The target is the ligand-binding domain-containing protein of the AsnC/Lrp transcription regulator family from Candidatus Hadarchaeia: MPVAFVLIDADVGKIREILSQLRRTEGVVEAYTVAGPHDIVAKLQADRFEKVAEAVTKKIQLVDGVKNTLTLFAFE

The starting binder is an antibody Fv, numbered sequentially along each chain: VH: EVQLVQSGAEVKKPGASVKVSCKASGYTFTDFLIHWVRQAPGQGLEWIGGIFTFQGLAVYRRKFQGRVTMTADTSTSTVYMELSSLRSEDTAVYYCARAGSDSEFDVWGQGTLVTVSS VL: DVQVTQSPSSLSASVGDRVTITCRSSQSITSSNGNNYLSWYLHKPGKAPQLLIYETSKRASGVPDRFSGSGSGTDFTLTISSLQPEDFATYYCMQDYGISLTFGQGTKVEIK

Predicted complex (target, then binder):
Amino acid sequence: MPVAFVLIDADVGKIREILSQLRRTEGVVEAYTVAGPHDIVAKLQADRFEKVAEAVTKKIQLVDGVKNTLTLFAFE
Amino acid sequence: EVQLVQSGAEVKKPGASVKVSCKASGYTFTDFLIHWVRQAPGQGLEWIGGIFTFQGLAVYRRKFQGRVTMTADTSTSTVYMELSSLRSEDTAVYYCARAGSDSEFDVWGQGTLVTVSS
Amino acid sequence: DVQVTQSPSSLSASVGDRVTITCRSSQSITSSNGNNYLSWYLHKPGKAPQLLIYETSKRASGVPDRFSGSGSGTDFTLTISSLQPEDFATYYCMQDYGISLTFGQGTKVEIK
């Protein structure tokens, strides 16, 4: 089953709202605030890589307060 | 009209590299993956890999890992596939194909013949 | 990796015949959501492959209804209810579930 990790940069003060939205988003199986150069990491899982890609471009990227995303495809 | 238009035929010697282009038009380039599939003479279709054009991230069939590189240029809506260390068995027609979340390979390029001969 | 094997490798048929091609995967390709990502393509020499069926049984846009697909798990079938002159081609199944995509070896449908 295709898996990706999405690193998310968030607007100031938006992290909790983004997390709440991500946890209700189809394909997002886990989401965490993280320390380091990014604010949130989300684990995505779907039946096909194309559905993972759709979740990034049409769902996560459009959440209010999301500034930028970086996707890491997981192979194993 | 949705189209994928590939670069022209190539003749290469063993050990060289080839770079095939696939220019997309008629749709939002970053909403779809582009896959590469080849067919050697007398053989069936073989998947090589695919690229998530939004962020330029590629997945390769294990057999090609280390010899293939896929890149995307969003400013020109073009995907490139580079295959290195060519061998005679790499002689094939190479296709690019679009894939969306709700469909399989619904749009294909016209194919690019790559011939590897000494 | 998941392998898919087509049967038969070739067949001879006449216009108007009912044609059935099978595709068997080495393991179940049913997703946790119950979906089977098995597609069928038509390929003629000198032309790009053409998508016929996706998700086991869904016809692609513009594909005639004489083409139908069925199956689940490991066993899948493409049926052409009444073969037409333009249907003489090589047919491929493809699995698109998980990390890798794999094609069957192909089934050549020839005029009798």

The site has a charged patch and a mostly nonpolar face. Target D47, R48, E50, K51 and E54 meet mainly CDR-H3 and the light-chain loops. CDR-H2 covers target F49, A53, V56 and T57 on a helix, along with the neighboring stretch from T69 to F75.

All structures and binding outcomes here are computed, reflecting a model's assessment of each interface rather than any measurement. Each design is made from and compared with the template, the best design so far.

Heavy-chain F54→K has a strongly negative predicted effect. The phenyl ring rests on target V56, T57 and Q61, and with lysine the antibody cannot be placed reliably. A flexible, charged side chain is probably a poor cover for this uncharged patch.

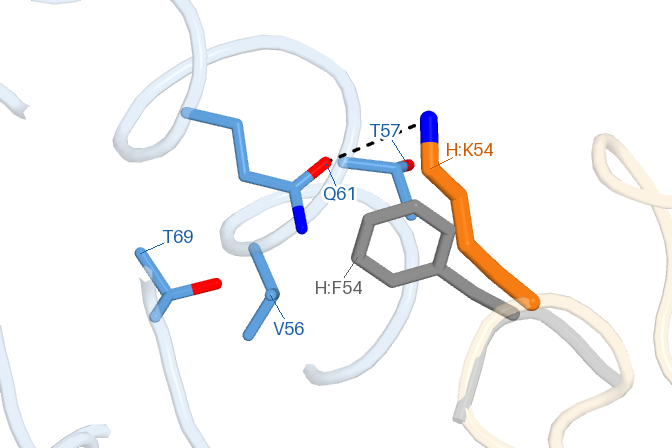
Heavy-chain F54→K beside target V56, T57, Q61 and T69, with the old side chain gray, the new one orange and target residues blue. Each close-up shows one of several predicted models, with close polar atoms joined by dashes; the description keeps to bonds found in a majority of the models.

Heavy-chain E104→D leaves predicted binding about the same and is not kept. The shorter acid still forms the salt bridge with target R48, so either length seems to serve.

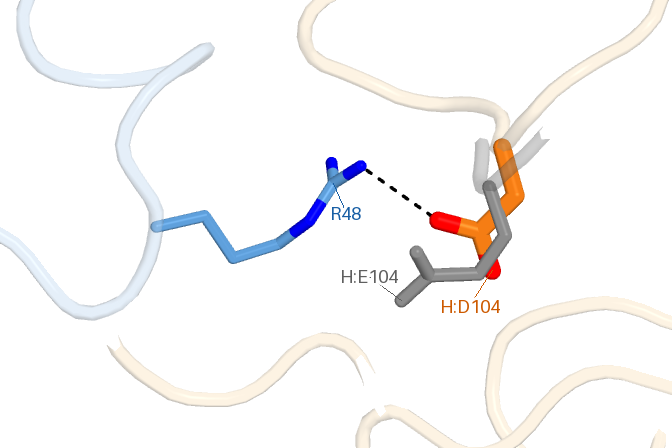
Heavy-chain E104→D beside target R48.

With heavy-chain S101→A, the design is expected to be a stronger binder and becomes the template. This CDR-H3 position gives up its hydrogen bond to target E54 and its packing on E50, but still lies against K51 and E54 and bonds through its backbone to R48 and K51. A methyl group may suit the carbon stems of these residues better than a hydroxyl, which is costly to take out of water.

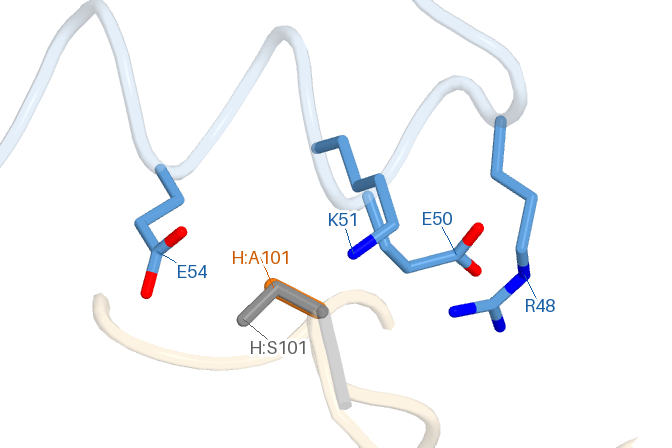
Heavy-chain S101→A among target R48, E50, K51 and E54.

The predicted effect of heavy-chain G100→D is negative. The backbone hydrogen bond to target R48 survives, while heavy-chain V59 loses touch with target F73. The contacts explain little, though an added acid may be unwelcome near target E50.

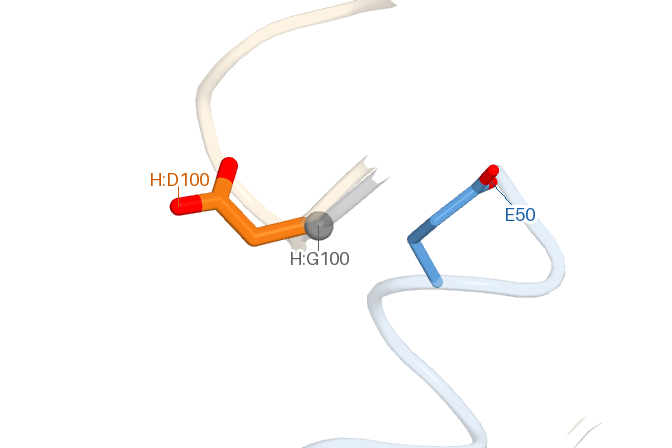
Heavy-chain G100→D near target E50.

Heavy-chain Q55→L is expected to give a much weaker binder. Glutamine hydrogen-bonds to both the backbone and side chains of target T69 and T71, and the leucine design finds no dependable binding position. Leucine has similar bulk but cannot make these bonds, which probably anchor CDR-H2 to the strand.

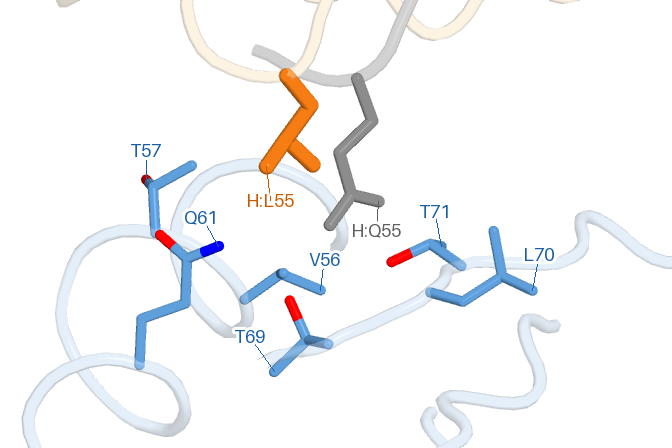
Heavy-chain Q55→L with target T69, L70, T71 and nearby helix residues.

Heavy-chain D102→E is predicted to be neutral, and the template stands. Either acid pairs with target K51 while sitting close to the like charge of E54, so the extra length leaves that trade-off in place.

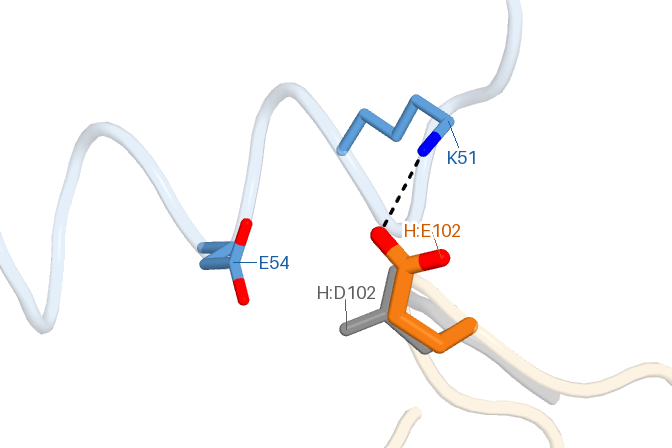
Heavy-chain D102→E beside target K51 and E54.

Together, heavy-chain F54→G, A99→S and S103→I have a negative predicted effect. Glycine gives up the ring's contacts with target V56, T57 and Q61, and heavy-chain F52 also comes away from V56 and T57. S99 adds a hydrogen bond to target E50, whereas I103 loses the backbone bond to R48. The missing ring is a plausible cause, but this design cannot separate the changes.

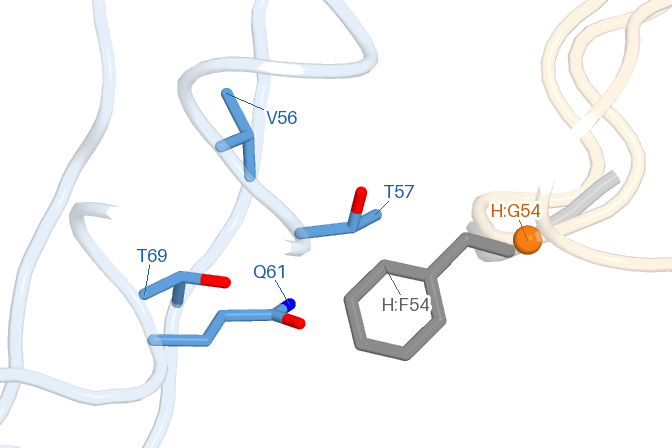
Heavy-chain F54→G beside target V56, T57, Q61 and T69.

Combining heavy-chain H35→K with light-chain Y97→L and I99→Y has a positive predicted effect, and all three enter the template. K35 turns a hydrogen bond with target E50 into a salt bridge, and L97 rests against target D47, which the tyrosine in the previous template only grazes. Where I99 meets just target F75, Y99 also reaches P2, F49 and F73 and hydrogen-bonds to the backbone of V3. Charge pairing and broader aromatic packing may both help, though neither is tested alone.

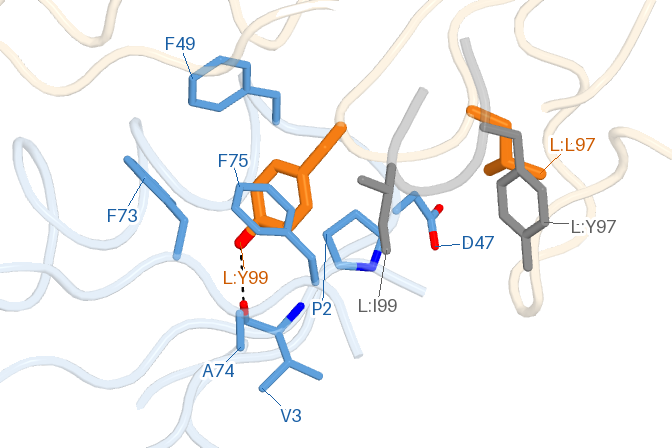
Light-chain I99→Y and Y97→L with target P2, V3, D47, F49, F73 and F75.

A weaker binder is expected from heavy-chain L33→F. The ring keeps leucine's contacts with target F49 and E50 and adds A53 and F73. However, heavy-chain F52 loses target F49 and V56, and heavy-chain V59 also loses F49, suggesting that the larger residue crowds its neighbors off the surface.

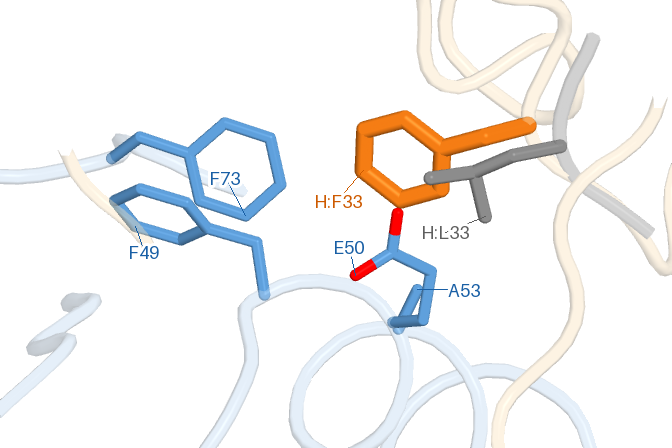
Heavy-chain L33→F among target F49, E50, A53 and F73.

For light-chain G98→R, the predicted effect is negative. Glycine makes backbone-to-backbone hydrogen bonds with target D47 and F49. Arginine loses these and merely brushes M1, P2, F49 and F75, while light-chain L97 leaves target D47. Glycine's small size or flexibility probably lets CDR-L3 approach closely.

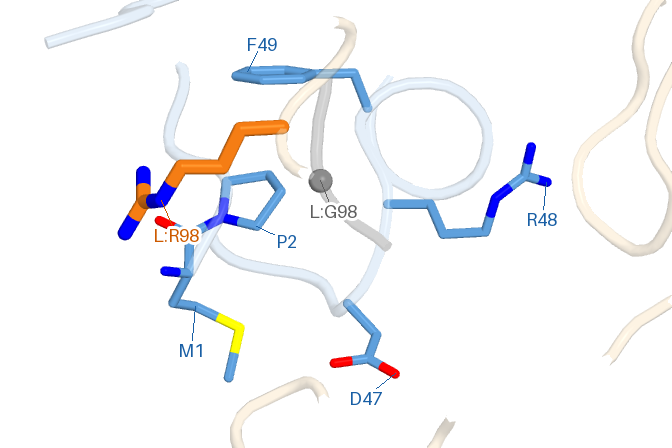
Light-chain G98→R near target M1, P2, D47, R48 and F49.

Heavy-chain F54→M is expected to make a weaker binder. Methionine still touches target T57 and Q61 but misses V56. Being nonpolar appears insufficient here without the breadth of a ring.

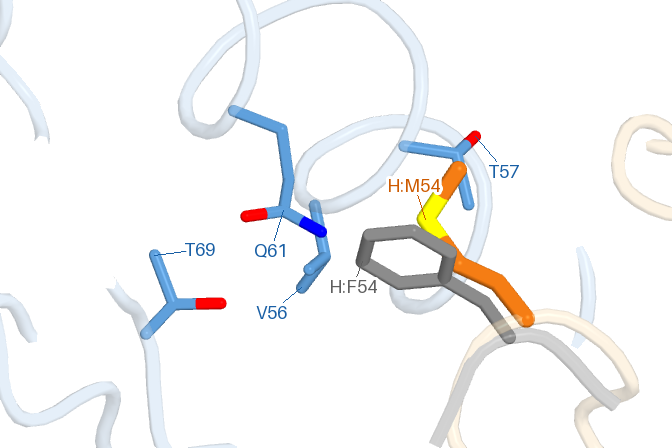
Heavy-chain F54→M beside target V56, T57, Q61 and T69.

The design carrying heavy-chain F52→K and Q55→Y with light-chain G98→R is expected to be a far weaker binder. No trustworthy arrangement of the complex emerges. The changes replace the ring that spans target F49, A53, V56, T57 and F73, the amide bonded to the strand, and the glycine bonded to D47 and F49. G98→R is already unfavorable alone, and the share of the other two is unknown.

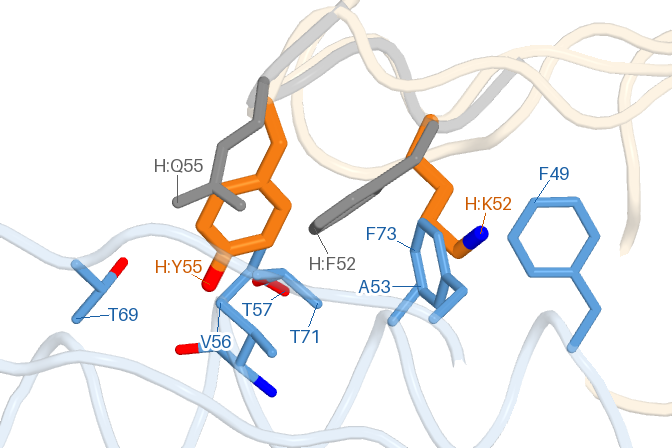
Heavy-chain F52→K and Q55→Y laid onto the earlier design's pose, with target F49, A53, V56, T57, T69, T71 and F73.

Light-chain D96→S has a positive predicted effect and is carried forward. Aspartate forms a salt bridge with target R48 but also lies near the negative E50. Serine hardly touches R48, yet heavy-chain G100 and S103 regain backbone hydrogen bonds to it. Relief of repulsion may outweigh the lost bridge, especially as heavy-chain E104 still pairs with that arginine.

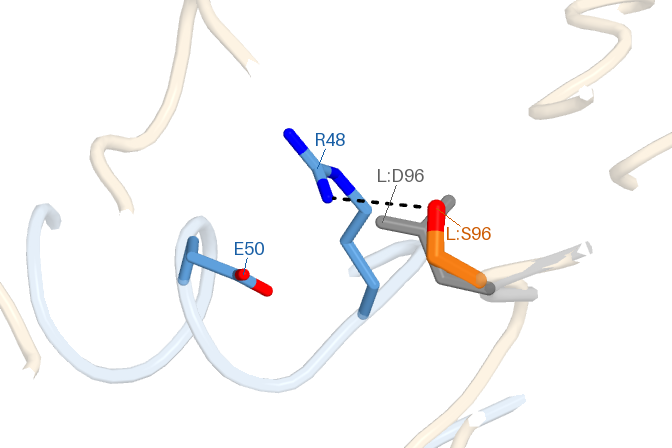
Light-chain D96→S beside target R48 and E50.

On its own, heavy-chain F54→G has a strongly negative predicted effect. The position no longer holds the target, heavy-chain F52 loses target V56, and heavy-chain Q55 loses its bonds to target T69. The ring thus seems to steady the surrounding loop as well as covering the helix.

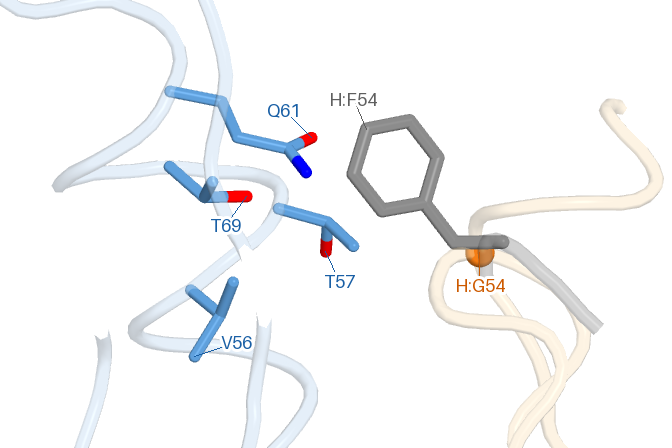
Heavy-chain F54→G with target V56, T57, Q61 and T69.

A much weaker binder is expected with light-chain G98→L. The backbone bonds to target D47 and F49 disappear, and leucine makes no lasting contact in return. Heavy-chain L33, F52 and F54 each lose some packing too, which suggests that a bulky residue here disturbs how the whole Fv sits.

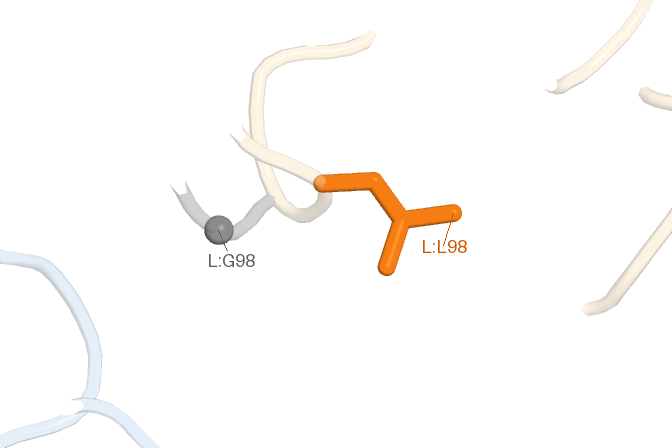
Light-chain G98→L, with the old binder laid onto the new pose and no target residue close enough to draw.

The joint predicted effect of heavy-chain K35→H, V59→I and E104→Q is strongly negative. The salt bridge to target E50 reverts to a hydrogen bond, and Q104 lets go of target R48, while I59 covers F49 and F75 as valine does. Lost charge pairing is the likeliest explanation, although no single change can be blamed.

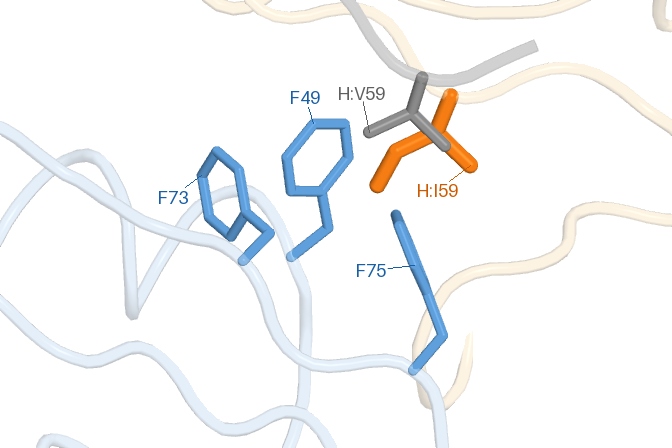
Heavy-chain V59→I beside target F49, F73 and F75.

Heavy-chain S103→I makes little difference to predicted binding and is not adopted. Isoleucine loses the backbone hydrogen bond to target R48 and has no stable contact of its own, so that bond appears dispensable.

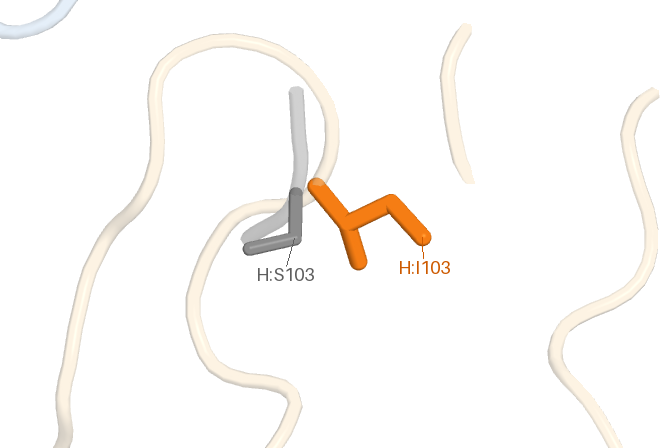
Heavy-chain S103→I, with no target residue close enough to draw.

The best design carries heavy-chain H35→K and S101→A with light-chain D96→S, Y97→L and I99→Y. Its interface is modelled with confidence, and it is expected to be a far stronger binder than the starting antibody.

Its sequence is: VH: EVQLVQSGAEVKKPGASVKVSCKASGYTFTDFLIKWVRQAPGQGLEWIGGIFTFQGLAVYRRKFQGRVTMTADTSTSTVYMELSSLRSEDTAVYYCARAGADSEFDVWGQGTLVTVSS VL: DVQVTQSPSSLSASVGDRVTITCRSSQSITSSNGNNYLSWYLHKPGKAPQLLIYETSKRASGVPDRFSGSGSGTDFTLTISSLQPEDFATYYCMQSLGYSLTFGQGTKVEIK

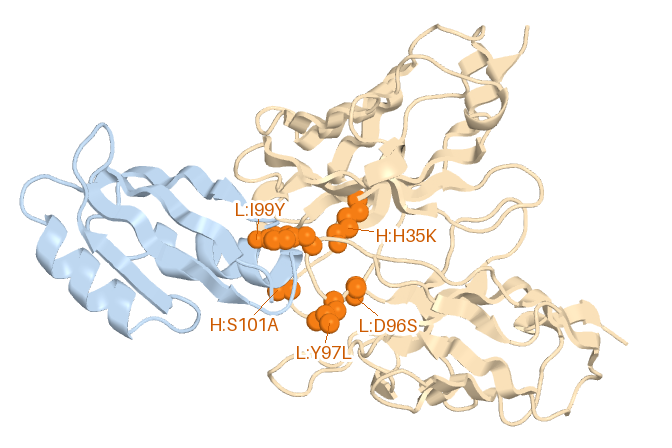
The final complex, with the target pale blue, the binder pale orange and side chains that differ from the start as orange spheres.

On this target's nonpolar face, the predictions favor aromatic rings: heavy-chain F52 and F54 over the helix around V56 and T57, and probably light-chain Y99 against F49, F73 and F75. Lysine, methionine and glycine all fall short at heavy-chain 54, while at heavy-chain 33 leucine fares better than a ring. The hydrogen bonds alongside are best served by glutamine at heavy-chain 55, facing target T69 and T71, and glycine at light-chain 98, against the backbone of target D47 and F49.

At the charged patch, the predictions favor designs with lysine at heavy-chain 35 for target E50, and an acid of either length at heavy-chain 102 and 104 for target K51 and R48. Small, uncharged residues suit heavy-chain 101 and light-chain 96. They argue against acids at heavy-chain 100 or light-chain 96 near target E50, bulk at light-chain 98, and stripping CDR-H2 of its rings or its amide.